# Antibody Fv variants against Eubacterium thiamine diphosphokinase

Target sequence: MLSVERAVESGYNEIEIFGGTGGRIDHTVANFQTMLWASKQNVKIKMTDKNHVYFMITNDTLEIKGKDGADLSVFAFGGDAKGVTIKGGKYQAENVTLTMDNPTAVSNSFIGKKVRISVESGSLLVIAAK

Starting Fv: VH: EVQLVQSGAEVKKPGSSVKVSCKASGGSFSNALVSWVRQAPGQGLEWMGGILIIFNLTNYAQKFQGRVTITADESTSTAYMELSSLRSEDTAVYYCARFEPSGNKPKVSWGQGTLVTVSS VL: NFMLTQPHSVSESPGKTVTISCTRSSGSIGRYYVLWYQQRPGSAPTTVIYRYTERPSGVPDRFSGSIDSSSNSASLTISGLKTEDEADYYCQSGSGSDGSRVFGGGTKLTVL

Co-folded model of the target and the binder:
Amino acid sequence: MLSVERAVESGYNEIEIFGGTGGRIDHTVANFQTMLWASKQNVKIKMTDKNHVYFMITNDTLEIKGKDGADLSVFAFGGDAKGVTIKGGKYQAENVTLTMDNPTAVSNSFIGKKVRISVESGSLLVIAAK
Amino acid sequence: EVQLVQSGAEVKKPGSSVKVSCKASGGSFSNALVSWVRQAPGQGLEWMGGILIIFNLTNYAQKFQGRVTITADESTSTAYMELSSLRSEDTAVYYCARFEPSGNKPKVSWGQGTLVTVSS
Amino acid sequence: NFMLTQPHSVSESPGKTVTISCTRSSGSIGRYYVLWYQQRPGSAPTTVIYRYTERPSGVPDRFSGSIDSSSNSASLTISGLKTEDEADYYCQSGSGSDGSRVFGGGTKLTVL
Repeated sequence: MLSVERAVESGYNEIEIFGGTGGRIDHTVANFQTMLWASKQNVKIKMTDKNHVYFMITNDTLEIKGKDGADLSVFAFGGDAKGVTIKGGKYQAENVTLTMDNPTAVSNSFIGKKVRISVESGSLLVIAAK
Repeated sequence: EVQLVQSGAEVKKPGSSVKVSCKASGGSFSNALVSWVRQAPGQGLEWMGGILIIFNLTNYAQKFQGRVTITADESTSTAYMELSSLRSEDTAVYYCARFEPSGNKPKVSWGQGTLVTVSS
Repeated sequence: NFMLTQPHSVSESPGKTVTISCTRSSGSIGRYYVLWYQQRPGSAPTTVIYRYTERPSGVPDRFSGSIDSSSNSASLTISGLKTEDEADYYCQSGSGSDGSRVFGGGTKLTVL
């Protein structure tokens, strides 16, 4: 069973926060805000709970591989994300802009191969189902 | 206006350890990244490591991995850096720097520095 | 592992403009924010540029930062030089591979 932990090789600091999203949605939002701020301090965080893995990337590229058919969601976070490219998932995107107020570009899924997600300017919250 | 006050100068023997403190006043302590930086006499700045306090997440420079431990105590608003197995080349001024979120104008504070002298 | 290369020294007259370069040896300069620090003799460093171009509170607008992807470098520009700007200047950036941070070797600015 392949997992998403292989992104650690890309300089991500792994934090296991059981209950990071469990029980309290307001704590979940606060954790994402902290991850965003950390990414802007050149501190990259991977957060993991029971069902999901969470990445915050800023001006960067993330490569991950997950279970075939598992959900993969990509959000602009903290503002517009420009030059977004997604390859290797069910749906491709090349050099698009994601806005924080537009959820329609969010959903993707793994199809048994590595997914490469990049952003040229801005930040992405990436959520991968386990 | 966050002030960082570091512990006083220390003279240490080779092979011993030193623990430098960095006490913050003002601002939110748990929303900070604290970095530790040293400067040997006549040399440039060298990053040692840091802590993102809210997650207790530490990162260390490879050069210091295994010798440095960075911690924080939220109850006293104090970060610590401990360097073990001291050598004469560890003689330096040790600084803490605190980075915190702040709207449109980031806030960055530096401690006054702590001289650690390692001599026989 | 990567390095940040700065000139050892630069000098310029009061009122003029100086630019200090910071060249990254591997990985893109645009992937990891660059910070700039000023250190006057006998003093702790202070931060003059944050996240490529942003100035912390209290830093005059004659300090500016920029990056250039083609040369893989960042620059600190100080216009309207004053004698009080005489200091050592360091750039700093991060790594994607191990979470480490690296300072450049520093640049001594002399205001003549």

The site on thiamine diphosphokinase comprised a helix bearing target T34, W37, K40 and Q41, with neighbouring strands and loops. The heavy chain covered target W37 and a hydrophobic patch around target I15 and I45, while the light chain met the more polar surface around target K40 and N42.

Binder residues are marked heavy or light and numbered sequentially along each chain. Each step was compared with the parent, the best design up to that point. All structures and outcomes were predicted rather than measured, and real binding may differ.

## The helix face and adjacent strands

Step 1 combined heavy A32M and L33D, and was annotated as strongly reducing predicted affinity. Heavy L33 had rested against target W37 and Q41, while heavy A32 only grazed the tryptophan. The variant could not be placed reliably on the target. Burying a carboxylate where leucine had covered an aromatic ring was a plausible cause, though the bulkier methionine may have contributed.

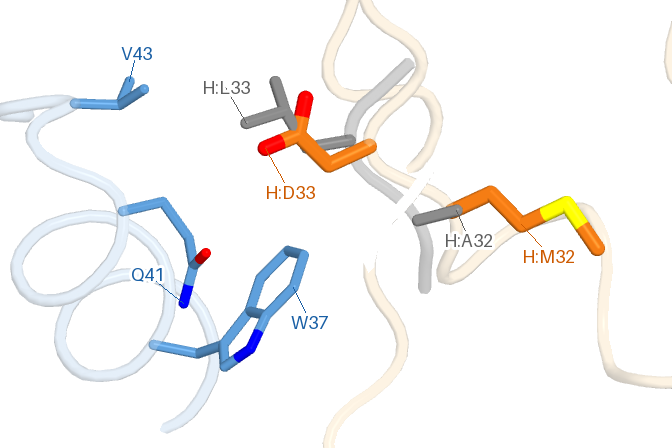
Heavy L33D and A32M laid onto the parent's pose near target W37, Q41 and V43, with old side chains gray, new ones orange and target residues blue. Each close-up shows one of several predicted models, with close polar atoms joined by dashes; the description keeps to bonds found in a majority of the models.

Step 2 paired heavy L57V with light G99N, and predicted affinity improved over the parent. The shorter valine kept target N13 and I15 but no longer reached I45. Light N99 lay against target G11, where glycine had made no lasting contact. Elsewhere, heavy F55 gained target M47, and light Y33 lost a backbone hydrogen bond to target N42. Either replacement could have supplied the benefit, and both were carried forward.

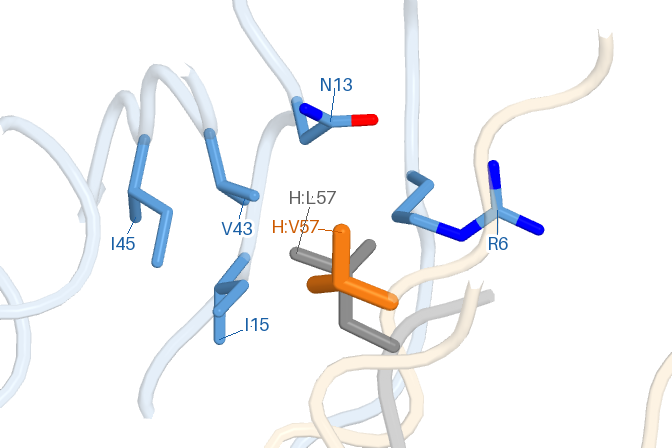
Heavy L57V with target R6, N13, I15, V43 and I45.

In step 3, the light Y50R variant was predicted to perform far worse than the parent. This framework tyrosine had hydrogen-bonded to target Q41, and with arginine no dependable binding mode emerged. Extra positive charge may have been unwelcome where light R51 already lay close to target K40.

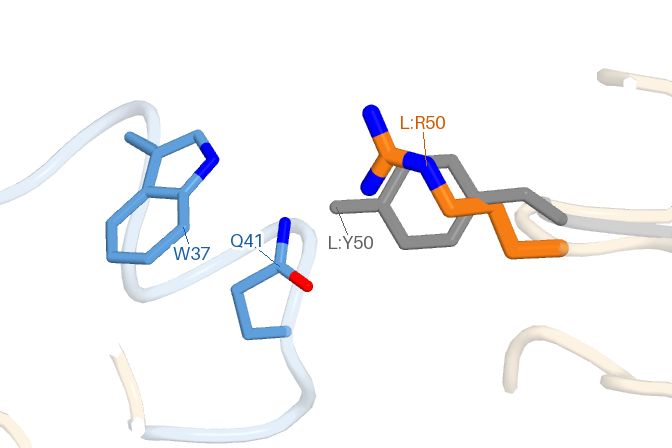
Light Y50R laid onto the parent's pose near target W37 and Q41.

In step 4, modelled binding strength for heavy P106D was higher than for the parent. The CDR-H3 proline had made no consistent contact, whereas aspartate lay against target W37 and hydrogen-bonded to both W37 and Q41. A carboxylate can accept bonds from indole and amide NH groups, which probably helped. Light Y33 regained its backbone bond to target N42, which light R101 now touched too, while light Y50 lost its bond to target Q41 and heavy F55 left target M47. The replacement was kept.

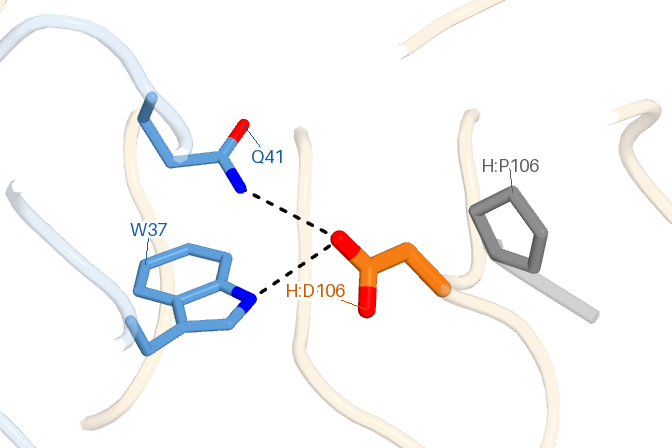
Heavy P106D with target W37 and Q41.

## The heavy loops around target W37

Step 5 introduced heavy L33F and D106H. Relative to the parent, expected affinity was sharply lowered. Both original residues had contacted target W37 and Q41, and the variant had no trustworthy placement. Two new rings may have crowded this spot, and the carboxylate was gone as well, but the effects could not be separated.

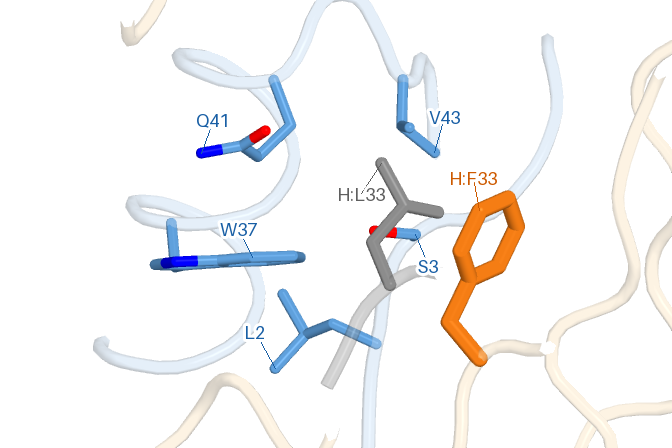
Heavy L33F with target L2, S3, W37, Q41 and V43.

Step 6, heavy N31W, was predicted to be strongly affinity-reducing. The CDR-H1 asparagine had only brushed target W37, yet the variant yielded no convincing complex. That faint contact did not explain the loss; tryptophan may have been too large for the loop's surroundings.

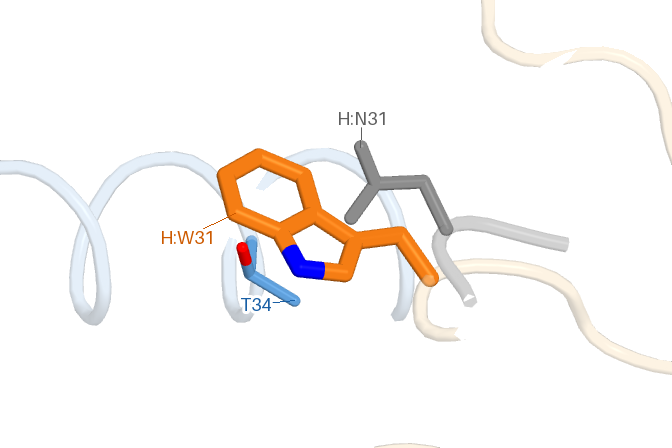
Heavy N31W laid onto the parent's pose near target T34.

With heavy P101L and D106Y in step 7, computed affinity was greatly diminished versus the parent. Both parent residues had lain against target W37, and no reliable arrangement was found for the variant. Leucine removed proline's restraint on CDR-H3, while tyrosine put a bulky ring in place of a compact hydrogen-bond acceptor. Either could have spoiled the fit.

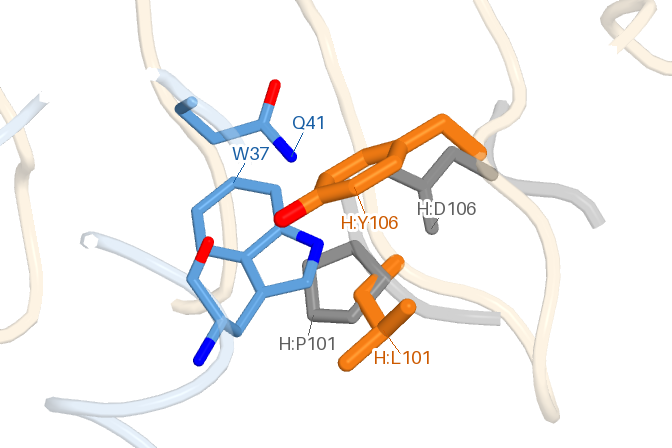
Heavy D106Y and P101L laid onto the parent's pose near target W37 and Q41.

## CDR-H2 and the strand patch

The step 8 variant, heavy N59E with light Y52L, was expected to perform much worse than the parent. Heavy N59 had hydrogen-bonded to target N13, while light Y52 had no persistent target contact. The variant's position was uncertain. Glutamate is longer, charged and unable to donate a side-chain hydrogen bond, so it may have broken that pairing, although an indirect effect of the light replacement remained possible.

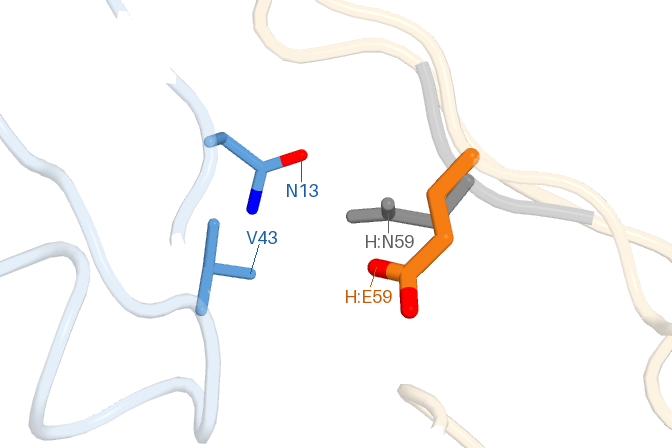
Heavy N59E laid onto the parent's pose near target N13 and V43.

In step 9, predicted binding strength for heavy F55S was far lower than for the parent. The phenylalanine had bridged strands and helix, touching target I15, I45, N31 and T34. With serine, no well-defined complex was obtained. A small polar side chain presumably left this largely hydrophobic patch unfilled.

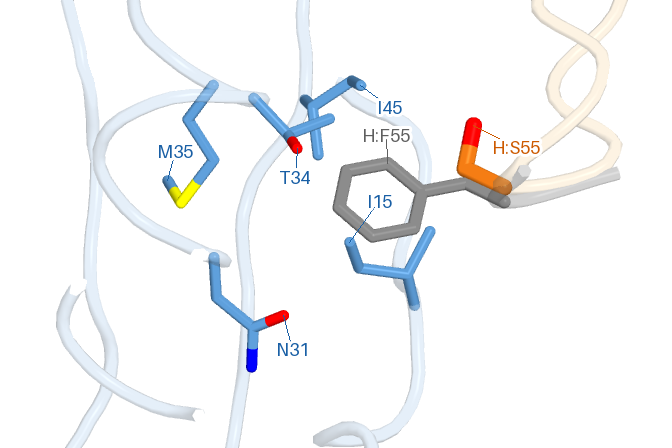
Heavy F55S with target I15, N31, T34, M35 and I45.

## CDR-H3 and the light-chain loops

Step 10 brought together heavy F99I and light Y32D. Relative to the parent, modelled affinity was raised. Isoleucine kept the contact that phenylalanine had made with target W37. Light Y32 had leaned on target N42 and hydrogen-bonded to target D60, whereas aspartate only skimmed N42. Heavy D106 also lost its bond to target Q41. The contacts therefore did not explain the gain, and neither replacement was tested alone. Both were carried forward.

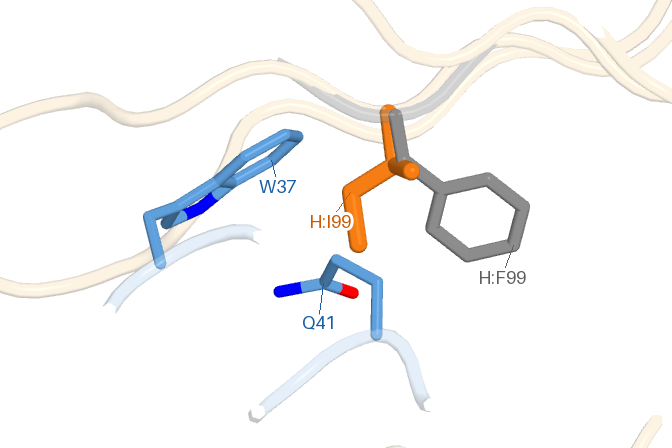
Heavy F99I with target W37 and Q41.

Step 11, heavy I99V with E100D, was annotated as a large loss of predicted affinity. Heavy I99 had sat against target W37, which heavy E100 scarcely reached, and the variant could not be positioned with any certainty. Both replacements were conservative, but shortening adjacent side chains may have changed the shape of CDR-H3.

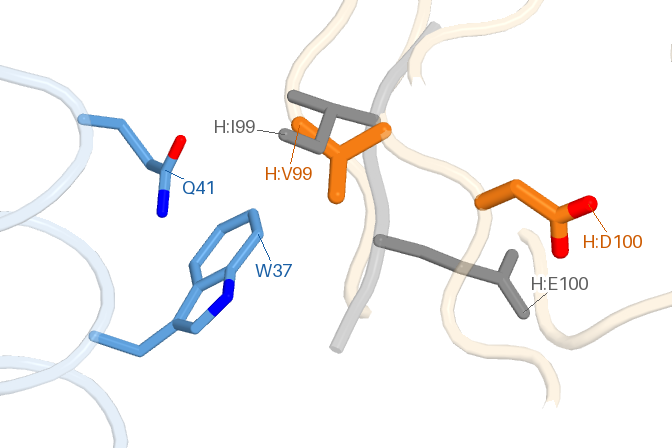
Heavy I99V and E100D laid onto the parent's pose near target W37 and Q41.

In step 12, heavy I99V came with light R51T, and expected affinity was diminished versus the parent. Valine still met target W37, suggesting that step 11's larger loss involved heavy E100D. Light R51 had pressed against target K40 despite their like charges, whereas threonine only grazed target K40 and Q41. Light Y33 lost target T58, and both it and light R101 lost hydrogen bonds to target N42. The arginine's reach may have outweighed its repulsion, though valine could have shared the blame.

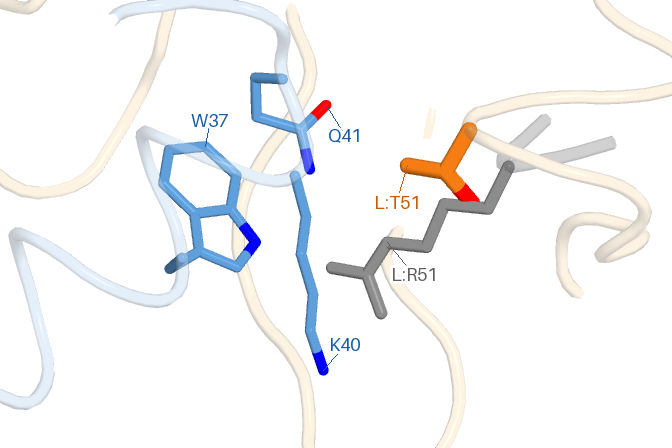
Light R51T with target W37, K40 and Q41.

In step 13, the light Y33F variant was predicted to perform on par with the parent. Phenylalanine preserved the contacts with target K40 and T58 and the backbone hydrogen bond to target N42, so the hydroxyl appeared dispensable. The parent was retained.

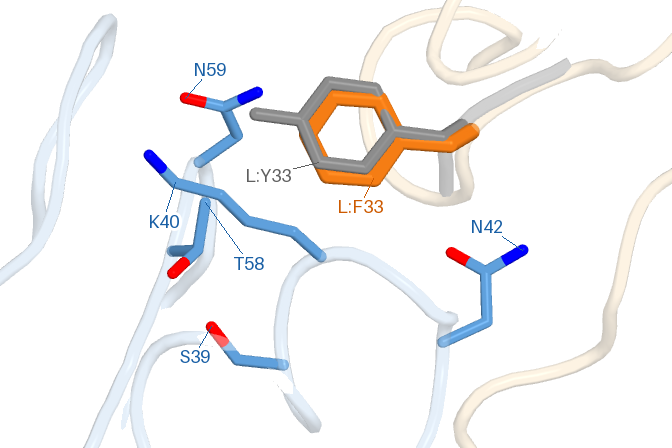
Light Y33F with target S39, K40, N42, T58 and N59.

In step 14, computed binding strength for heavy P101L alone was much lower than for the parent. Proline had lain against target W37, and leucine gave no credible binding mode. Hydrophobicity was apparently not enough, and the compact ring or its hold on the backbone probably mattered. This replacement might also have sufficed to cause the loss in step 7.

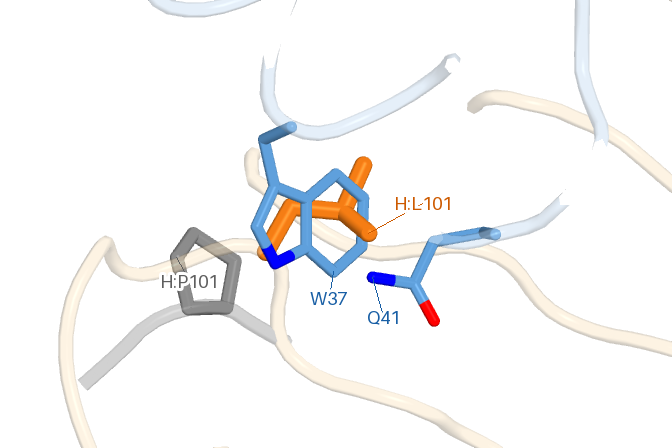
Heavy P101L laid onto the parent's pose near target W37 and Q41.

Step 15 was light S97K, which left predicted affinity about level with the parent's. Lysine kept serine's backbone-to-backbone hydrogen bond with target G11 and added a backbone bond to target S10. This CDR-L3 position seemed to work through its main chain, which would explain the tolerance. The replacement was not kept.

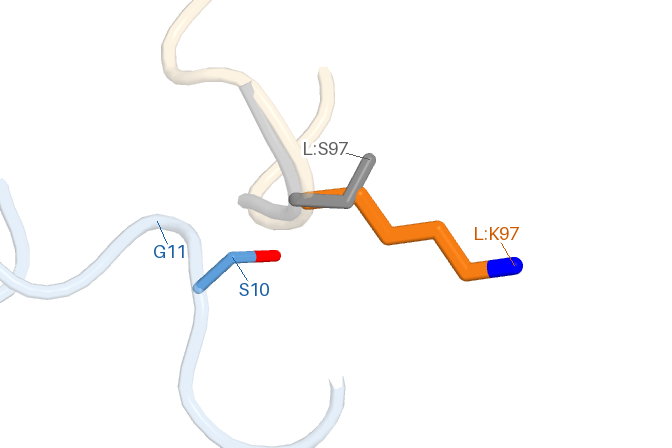
Light S97K with target S10 and G11.

## The interface as a whole

The best design came from step 10 and carried heavy L57V, F99I and P106D with light Y32D and G99N. It was predicted to bind far better than the starting Fv, with moderate confidence in the modelled interface.

Its sequence: VH: EVQLVQSGAEVKKPGSSVKVSCKASGGSFSNALVSWVRQAPGQGLEWMGGILIIFNVTNYAQKFQGRVTITADESTSTAYMELSSLRSEDTAVYYCARIEPSGNKDKVSWGQGTLVTVSS VL: NFMLTQPHSVSESPGKTVTISCTRSSGSIGRDYVLWYQQRPGSAPTTVIYRYTERPSGVPDRFSGSIDSSSNSASLTISGLKTEDEADYYCQSGSGSDNSRVFGGGTKLTVL

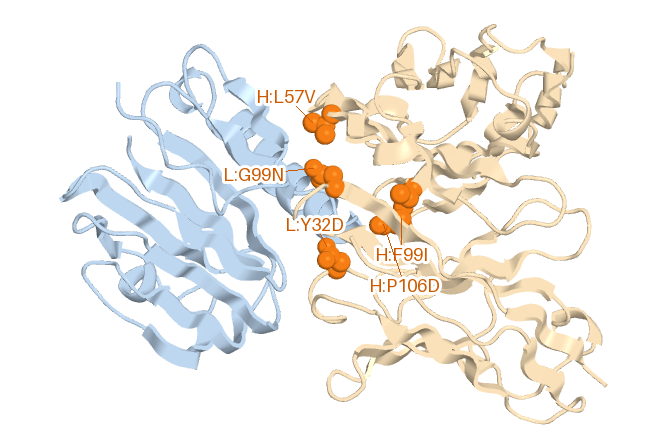
The final complex, with the target pale blue, the binder pale orange and side chains that differ from the start as orange spheres.

The predictions favored surrounding target W37 with nonpolar side chains (heavy L33, L52, I99 and P101) and a small hydrogen-bond acceptor, heavy D106. On the strand patch, they favored a large hydrophobic residue at heavy 55, accommodated valine at heavy 57, and retained a neutral amide at heavy 59 facing target N13.

On the polar side, the preferred design placed an aromatic ring at light 33, where tyrosine or phenylalanine served, and the long light R51 against target K40. Light R31 formed a salt bridge with target D60. Light N99 and R101 bonded to the target backbone, as did the main chain at light 97, which accepted serine or lysine.

The clearest things to avoid, each predicted to be costly alone, were tryptophan at heavy 31, serine at heavy 55, leucine at heavy 101 and arginine at light 50. Charge or extra bulk at heavy 33, aromatic rings at heavy 106, glutamate at heavy 59 and shorter side chains at heavy 100 or light 51 were also disfavored, but only on the evidence of paired replacements.